# Reshaping a minibinder against 7,8-dihydroneopterin aldolase

A lone cysteine, on a loop beside a short strand and a helix, marked the binding site on 7,8-dihydroneopterin aldolase from Prevotella. A 72-residue helical minibinder faced this surface with its first two helices. All structures and outcomes here were computed, and none was tested by experiment.

Target sequence: MQLKESWIELDNLRFNACHGVLPQERLTGGEFTVSLKAKYDISRAMLSDNVEETISYAEIFKIVNREMLNPSYLLENLAGRIGESIFREIEGVSELMIKVSKVNPPMGAQCDGAAVSVYLINDKTP

Starting binder: NRLLESIIRLLRYHKQQIRESGDAERYYRYFLNVAVVAEEEIAKGDPEYEEEYEEMRRLIREIEEEYRRLQQ

Modelled complex:
Amino acid sequence: MQLKESWIELDNLRFNACHGVLPQERLTGGEFTVSLKAKYDISRAMLSDNVEETISYAEIFKIVNREMLNPSYLLENLAGRIGESIFREIEGVSELMIKVSKVNPPMGAQCDGAAVSVYLINDKTP
Amino acid sequence: NRLLESIIRLLRYHKQQIRESGDAERYYRYFLNVAVVAEEEIAKGDPEYEEEYEEMRRLIREIEEEYRRLQQ
């Protein structure tokens, strides 16, 4: 058996936060979800069953939670900040897929939400 | 401090929603996410923000008391 690649995933983390360009959005909470996939080599943890040989999804959540409390006007900015913070604070993550959704956005459409999705590569090579 | 202002605003909002929304459990769970970050900021102990820290402590205490009352 040979590991080609592996991803650690968090699906639809739910938040109440103040992101948006409208004044009301910045003053009262709106509903958001964040989904992410972090590319990380889990081959050592697969063999050892040692929690210290993988990254903690609780630590990923802690970073996301902190960033969600800092307001952004745009979901694009928020997604970028989340990605940047994860790459900075968690070693060994080479790529991230992040989806940030605003539930029931103020755009007059009947929909479950509007979202920004990004695919990011850690480019901290010398 | 933009982060501390956001924390305080959200704590006040969640307190109101726990009391008034009819969905206290949902807003209490949202409050817990804010409270974790609030406690981390308080632990930094920056004297410039002592008034904000006291307001955050007060709001956290009041939210816990309100939620406990509703569980009776």

Substitutions were always in the binder, and each mutant was compared with its parent, the best design up to that point.

## 1. Y13->F + Y27->W + Y30->V + V34->Q

Y13 lay against target T28 and G29, and Y30 covered target F15, N16 and E31, hydrogen-bonding to E31. Y27 grazed target N16 and E31, and V34 grazed target L69.

These substitutions produced far weaker predicted binding, and the parent stayed. No reliable pose emerged. Valine probably covered the strand poorly, though any of the four changes could have contributed.

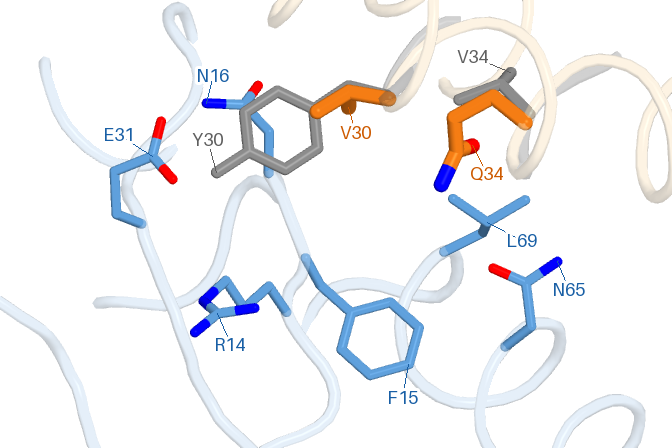
Y30->V and V34->Q overlaid on the parent's pose near target F15, N16, E31 and L69, with old side chains gray, new ones orange and target residues blue. In every panel, a dashed line is a polar contact in that particular model; a bond that most other predictions lack is treated as absent in the text.

## 2. R26->K + Y30->F + V34->T

Binder R26 only brushed target E31, Y30 hydrogen-bonded to it, and V34 skimmed target L69.

Upon these substitutions, the complex was predicted to form more readily, and this mutant became the parent. K26 made a salt bridge with target E31, F30 spread across target R14, F15, N16 and E31, and T34 packed against target L69. Binder L10 also gained target N16 and A17. Lysine plausibly replaced the lost hydroxyl as the acid's partner while the ring kept its coverage.

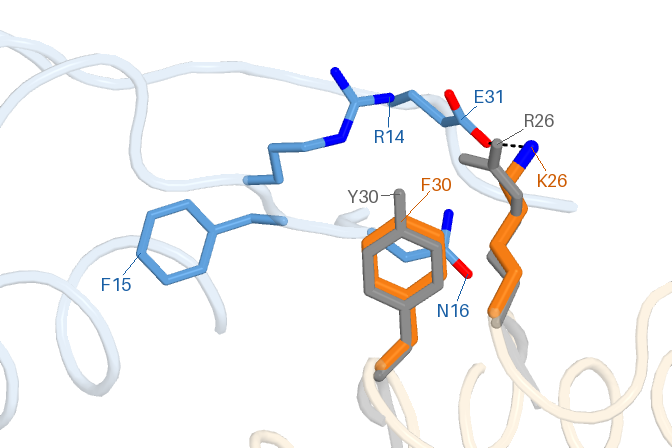
Y30->F and R26->K beside target R14, F15, N16 and E31.

## 3. R9->Y + L10->F + Y13->Q + N33->D

R9 hydrogen-bonded to the backbone of target R26 and rested on target L27. L10 covered target N16, A17 and C18, Y13 touched target N16 and T28, and N33 made a backbone hydrogen bond with target N65.

The set seemed to diminish predicted affinity greatly and was dropped. With no dependable pose, disruption of several neighboring contacts was only a likely explanation.

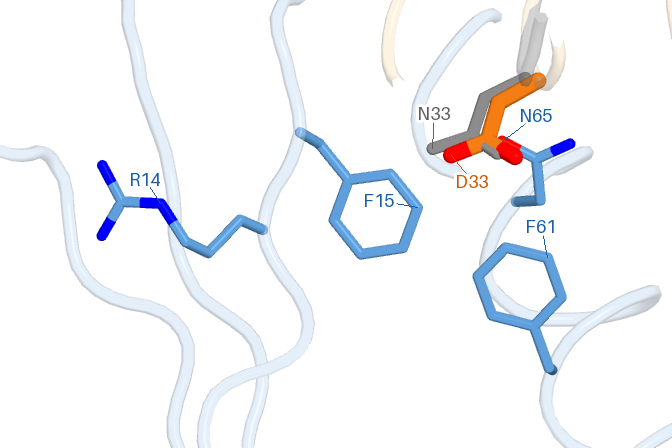
N33->D overlaid on the parent's pose near target R14, F15, F61 and N65.

## 4. R2->N + F30->L + E40->Q

R2 grazed target N70 and P71, F30 covered the strand residues, and E40 formed a salt bridge with target K62.

The result was much weaker modelled binding, so the parent remained. The binder could not be placed confidently. Losing a flat ring and a charge pair together may have cost too much.

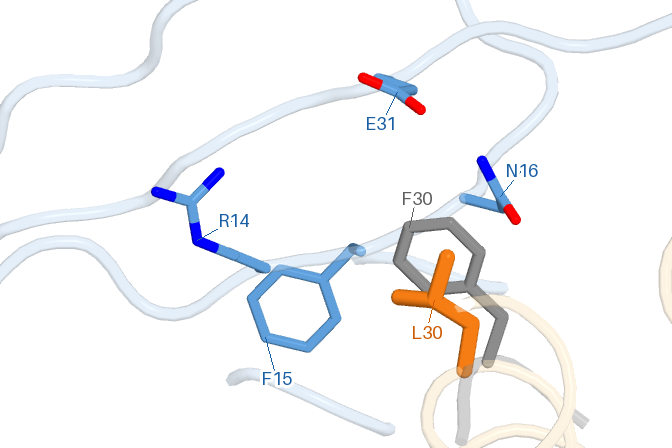
F30->L beside target R14, F15, N16 and E31.

## 5. Y27->R + F30->M + V37->I

Y27 had no persistent contact, F30 lay across the strands, and V37 rested on target L69.

The complex was expected to form far less readily, and the mutant was discarded without a credible pose. Flexible methionine may have been a poor stand-in for a rigid ring.

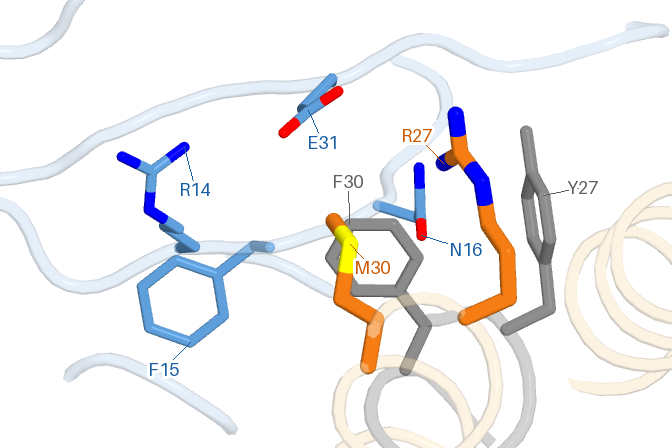
F30->M and Y27->R beside target R14, F15, N16 and E31.

## 6. R2->Y + S6->M + K26->Y

R2 skimmed target N70 and P71. S6 touched target P71 and hydrogen-bonded to the backbone of target L69, while K26 paired with target E31.

These changes appeared to cut predicted affinity sharply and were not kept. The pose was uncertain, but tyrosine could not have preserved the salt bridge, and methionine may have crowded the space serine occupied.

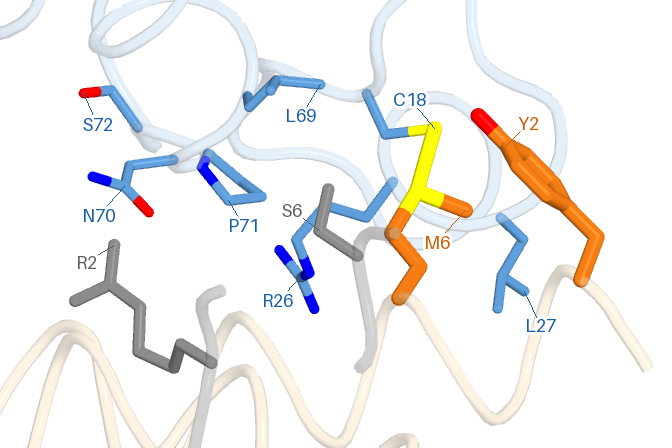
S6->M and R2->Y near target C18, L69, N70 and P71.

## 7. R2->Y + L10->F + F30->H

R2 lightly touched target N70 and P71, L10 sat on target N16, A17 and C18, and F30 covered the adjoining strand surface.

This combination gave far weaker computed binding and was set aside. No trustworthy pose remained. Extra bulk at position 10 or a polar ring at 30 could have spoiled the fit.

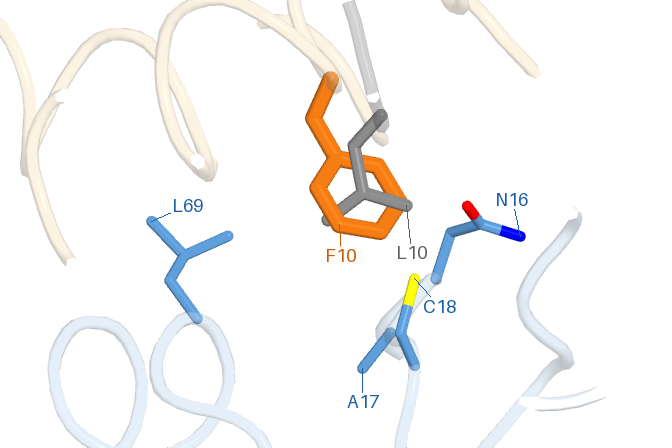
L10->F near target N16, A17, C18 and L69.

## 8. L10->M + K26->H + F30->A

L10 and F30 both packed on target N16, and K26 paired with target E31.

After these substitutions, the complex was predicted to form much less readily, and the parent stood. No convincing pose was found. Alanine presumably left the strand bare, and mostly neutral histidine would have paired poorly with the acid.

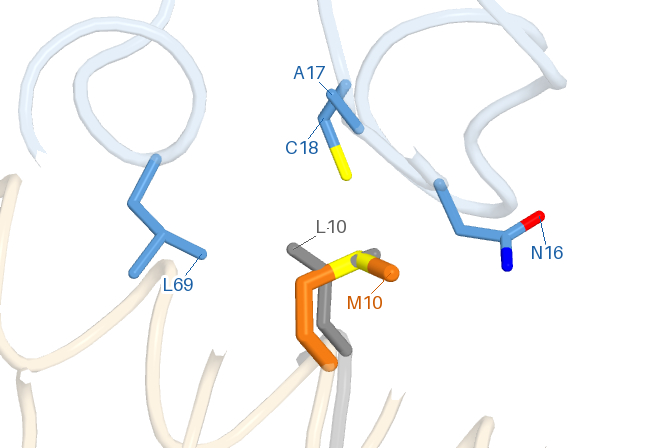
L10->M near target N16, A17, C18 and L69.

## 9. I7->M

I7, on the first helix, made no lasting contact with the target.

This substitution seemed to enhance predicted affinity and was carried forward. M7 reached target L69. Its longer, unbranched side chain probably spanned a gap that isoleucine could not, adding nonpolar contact.

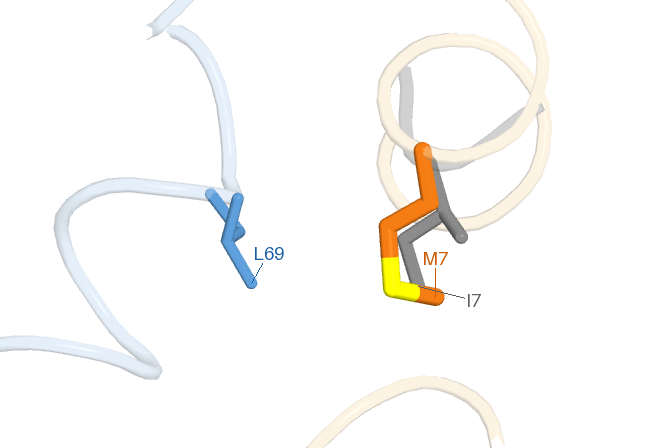
I7->M beside target L69.

## 10. Y13->H

Y13 rested against target N16.

Histidine produced essentially unaltered predicted binding, so the parent was retained. H13 only grazed target N16 and T28, suggesting that tyrosine's closer packing had contributed little.

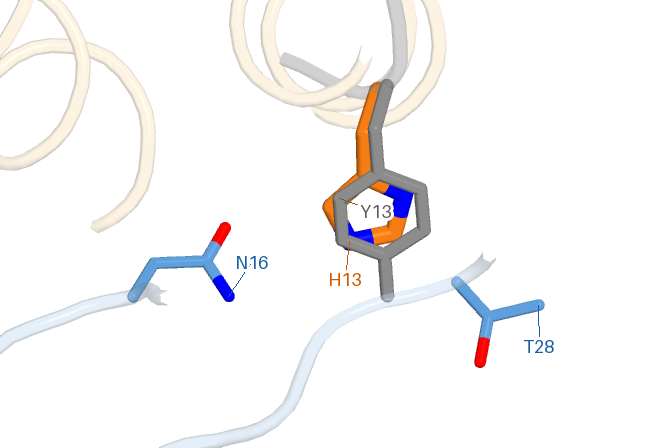
Y13->H beside target N16 and T28.

## 11. R9->W + L10->N + F30->W

R9 leaned on target L27, L10 on target N16, A17 and C18, and F30 on the strands.

The modelled complex formed far less readily, and the mutant was abandoned. Its placement was unreliable. Asparagine may have put a polar group where nonpolar packing was needed, and either tryptophan may have been too large.

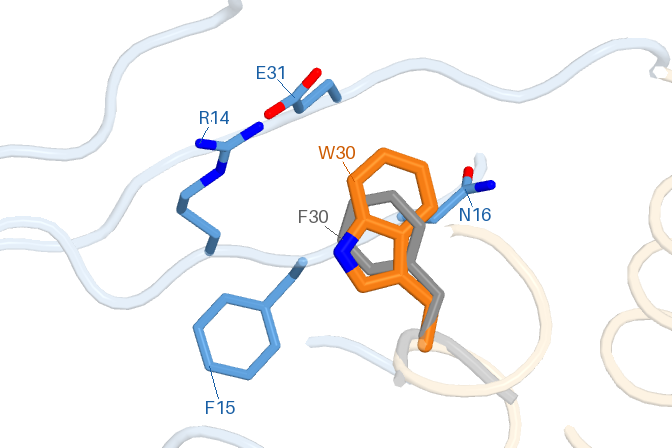
F30->W beside target R14, F15, N16 and E31.

## 12. E40->Y

E40, on the second helix, held a salt bridge with target K62.

The substitution appeared to diminish predicted affinity and was rejected. Y40 found no stable partner, and binder Y13 lost its packing on target N16. As this change came alone, it pointed to the charge pair as a useful anchor.

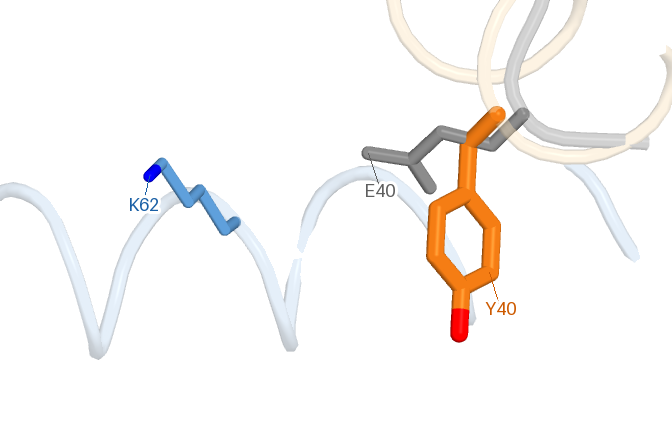
E40->Y beside target K62.

## 13. L3->M + Y13->H + H14->Q + L32->Q

L3 packed on target L69 and N70. Y13 touched target N16, H14 hydrogen-bonded to it, and L32 had no regular contact.

Together these produced tighter predicted binding and made the new parent. M3 extended to target P71, Q14 kept the hydrogen bond, H13 made only glancing contact, and Q32 stayed clear. Binder N33 and V37 gained packing on target F61 and N65 respectively, while S6 lost its hydrogen bond. Since Y13->H alone had been neutral, the gain probably involved the other substitutions.

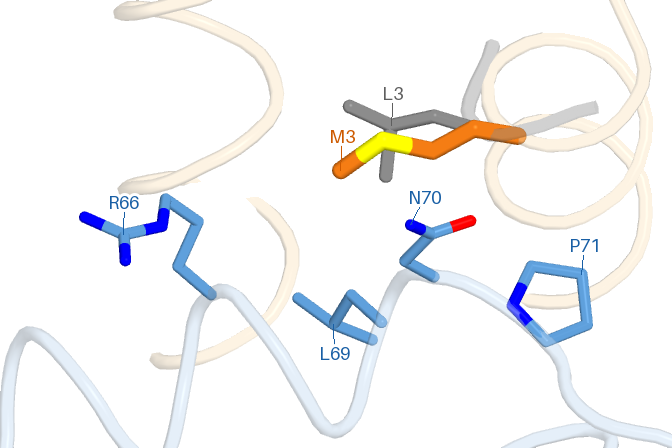
L3->M near target R66, L69, N70 and P71.

## 14. M3->Y + L10->K + F30->I + V37->I

M3 covered target L69, N70 and P71, and V37 touched target N65 and L69. L10 and F30 shared target N16.

With these changes, the complex was expected to form much less readily, and the parent stayed. No secure pose emerged. Burying lysine's charge and removing the ring were both plausible costs.

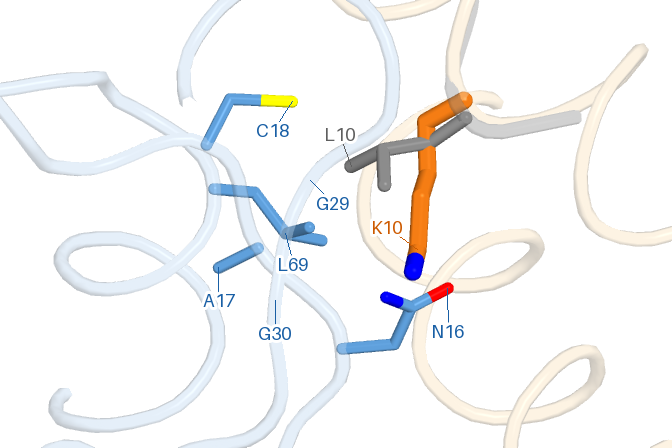
L10->K overlaid on the parent's pose near target N16, A17, C18 and L69.

## 15. V36->E

V36 just brushed target N65.

The substitution seemed to leave predicted affinity intact and was not adopted. E36 grazed target K62 and N65 without forming a salt bridge, so mere proximity to a lysine apparently offered little.

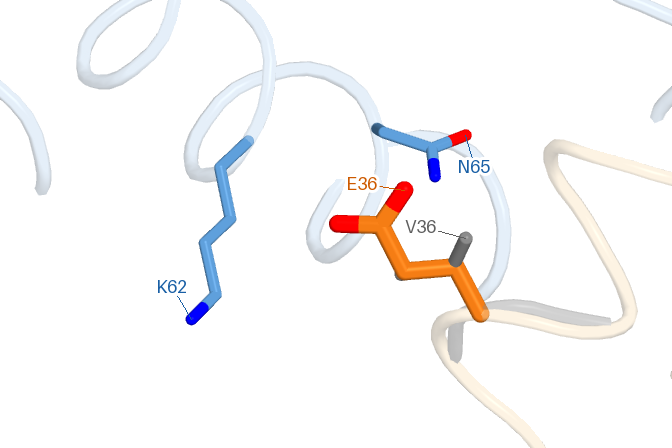
V36->E beside target K62 and N65.

## 16. R2->I + Y27->W + L70->A

R2 packed on target P71, Y27 skimmed target N16, and binder L70, on the third helix, had no steady contact.

The outcome was tighter computed binding, and this mutant became the parent. I2 kept the contact with target P71, W27 settled onto target N16, and A70 stayed clear. A nonpolar partner for proline and a broader ring could each have helped. Y27->W had also appeared in the first mutant, showing how little a combined loss revealed about one substitution.

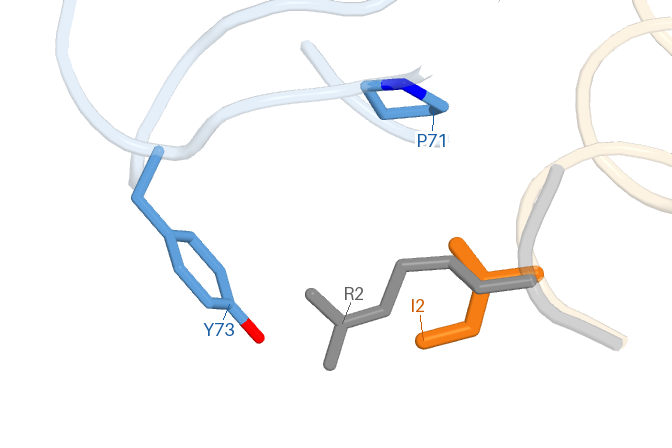
R2->I beside target P71 and Y73.

## 17. M3->Q + F30->P + N33->D

M3 lay on target L69 and N70, and F30 on the strands. N33 packed against target N65 and made a backbone hydrogen bond with it.

The complex was predicted to form far less readily, and the parent was kept. No pose could be trusted. Proline probably distorted the second helix as well as removing the ring.

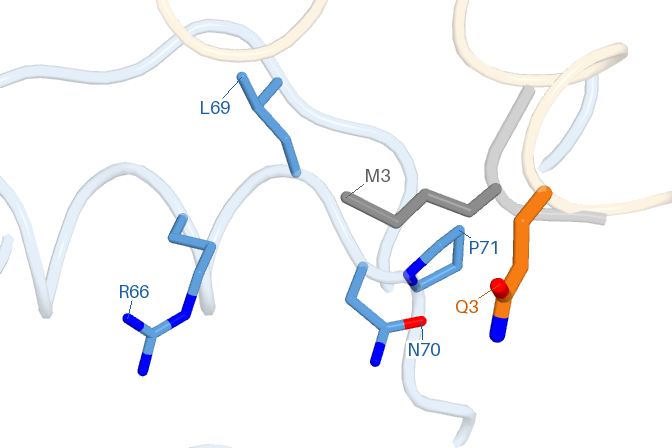
M3->Q overlaid on the parent's pose near target R66, L69, N70 and P71.

## The best design and what the target favored

Mutant 16 was the best design, with a confidently modelled interface and far better predicted binding than the start. It accumulated the substitutions of mutants 2, 9, 13 and 16.

Final binder: NIMLESMIRLLRHQKQQIRESGDAEKWYRFFQNTAVVAEEEIAKGDPEYEEEYEEMRRLIREIEEEYRRAQQ

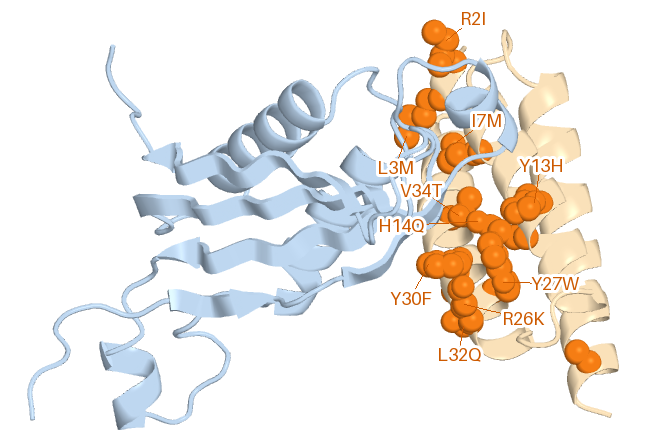
The final complex, with the target pale blue, the binder pale orange and side chains that differ from the start as orange spheres.

The predictions favored covering the target's strand surface around N16 with binder L10, F30 and W27, alongside a hydrogen bond from Q14. Every mutant that replaced L10 or F30 fared far worse, although each carried other changes too.

Around target L69, N70 and P71, they favored largely nonpolar side chains: I2, M3, T34 and V37. M7 helped on its own, though its contact did not persist in the final model. Binder R9 and N33 supplied hydrogen bonds to target R26 and N65.

Charge pairs flanked this packing, binder E40 with target K62 and binder K26 with target E31, although K26 also sat near the like charge of target R14. Positions 13 and 36 tolerated the single changes tried. The predictions argued against giving up the acid at 40 and, less cleanly, against bulky or polar residues at 10 and anything but phenylalanine or tyrosine at 30.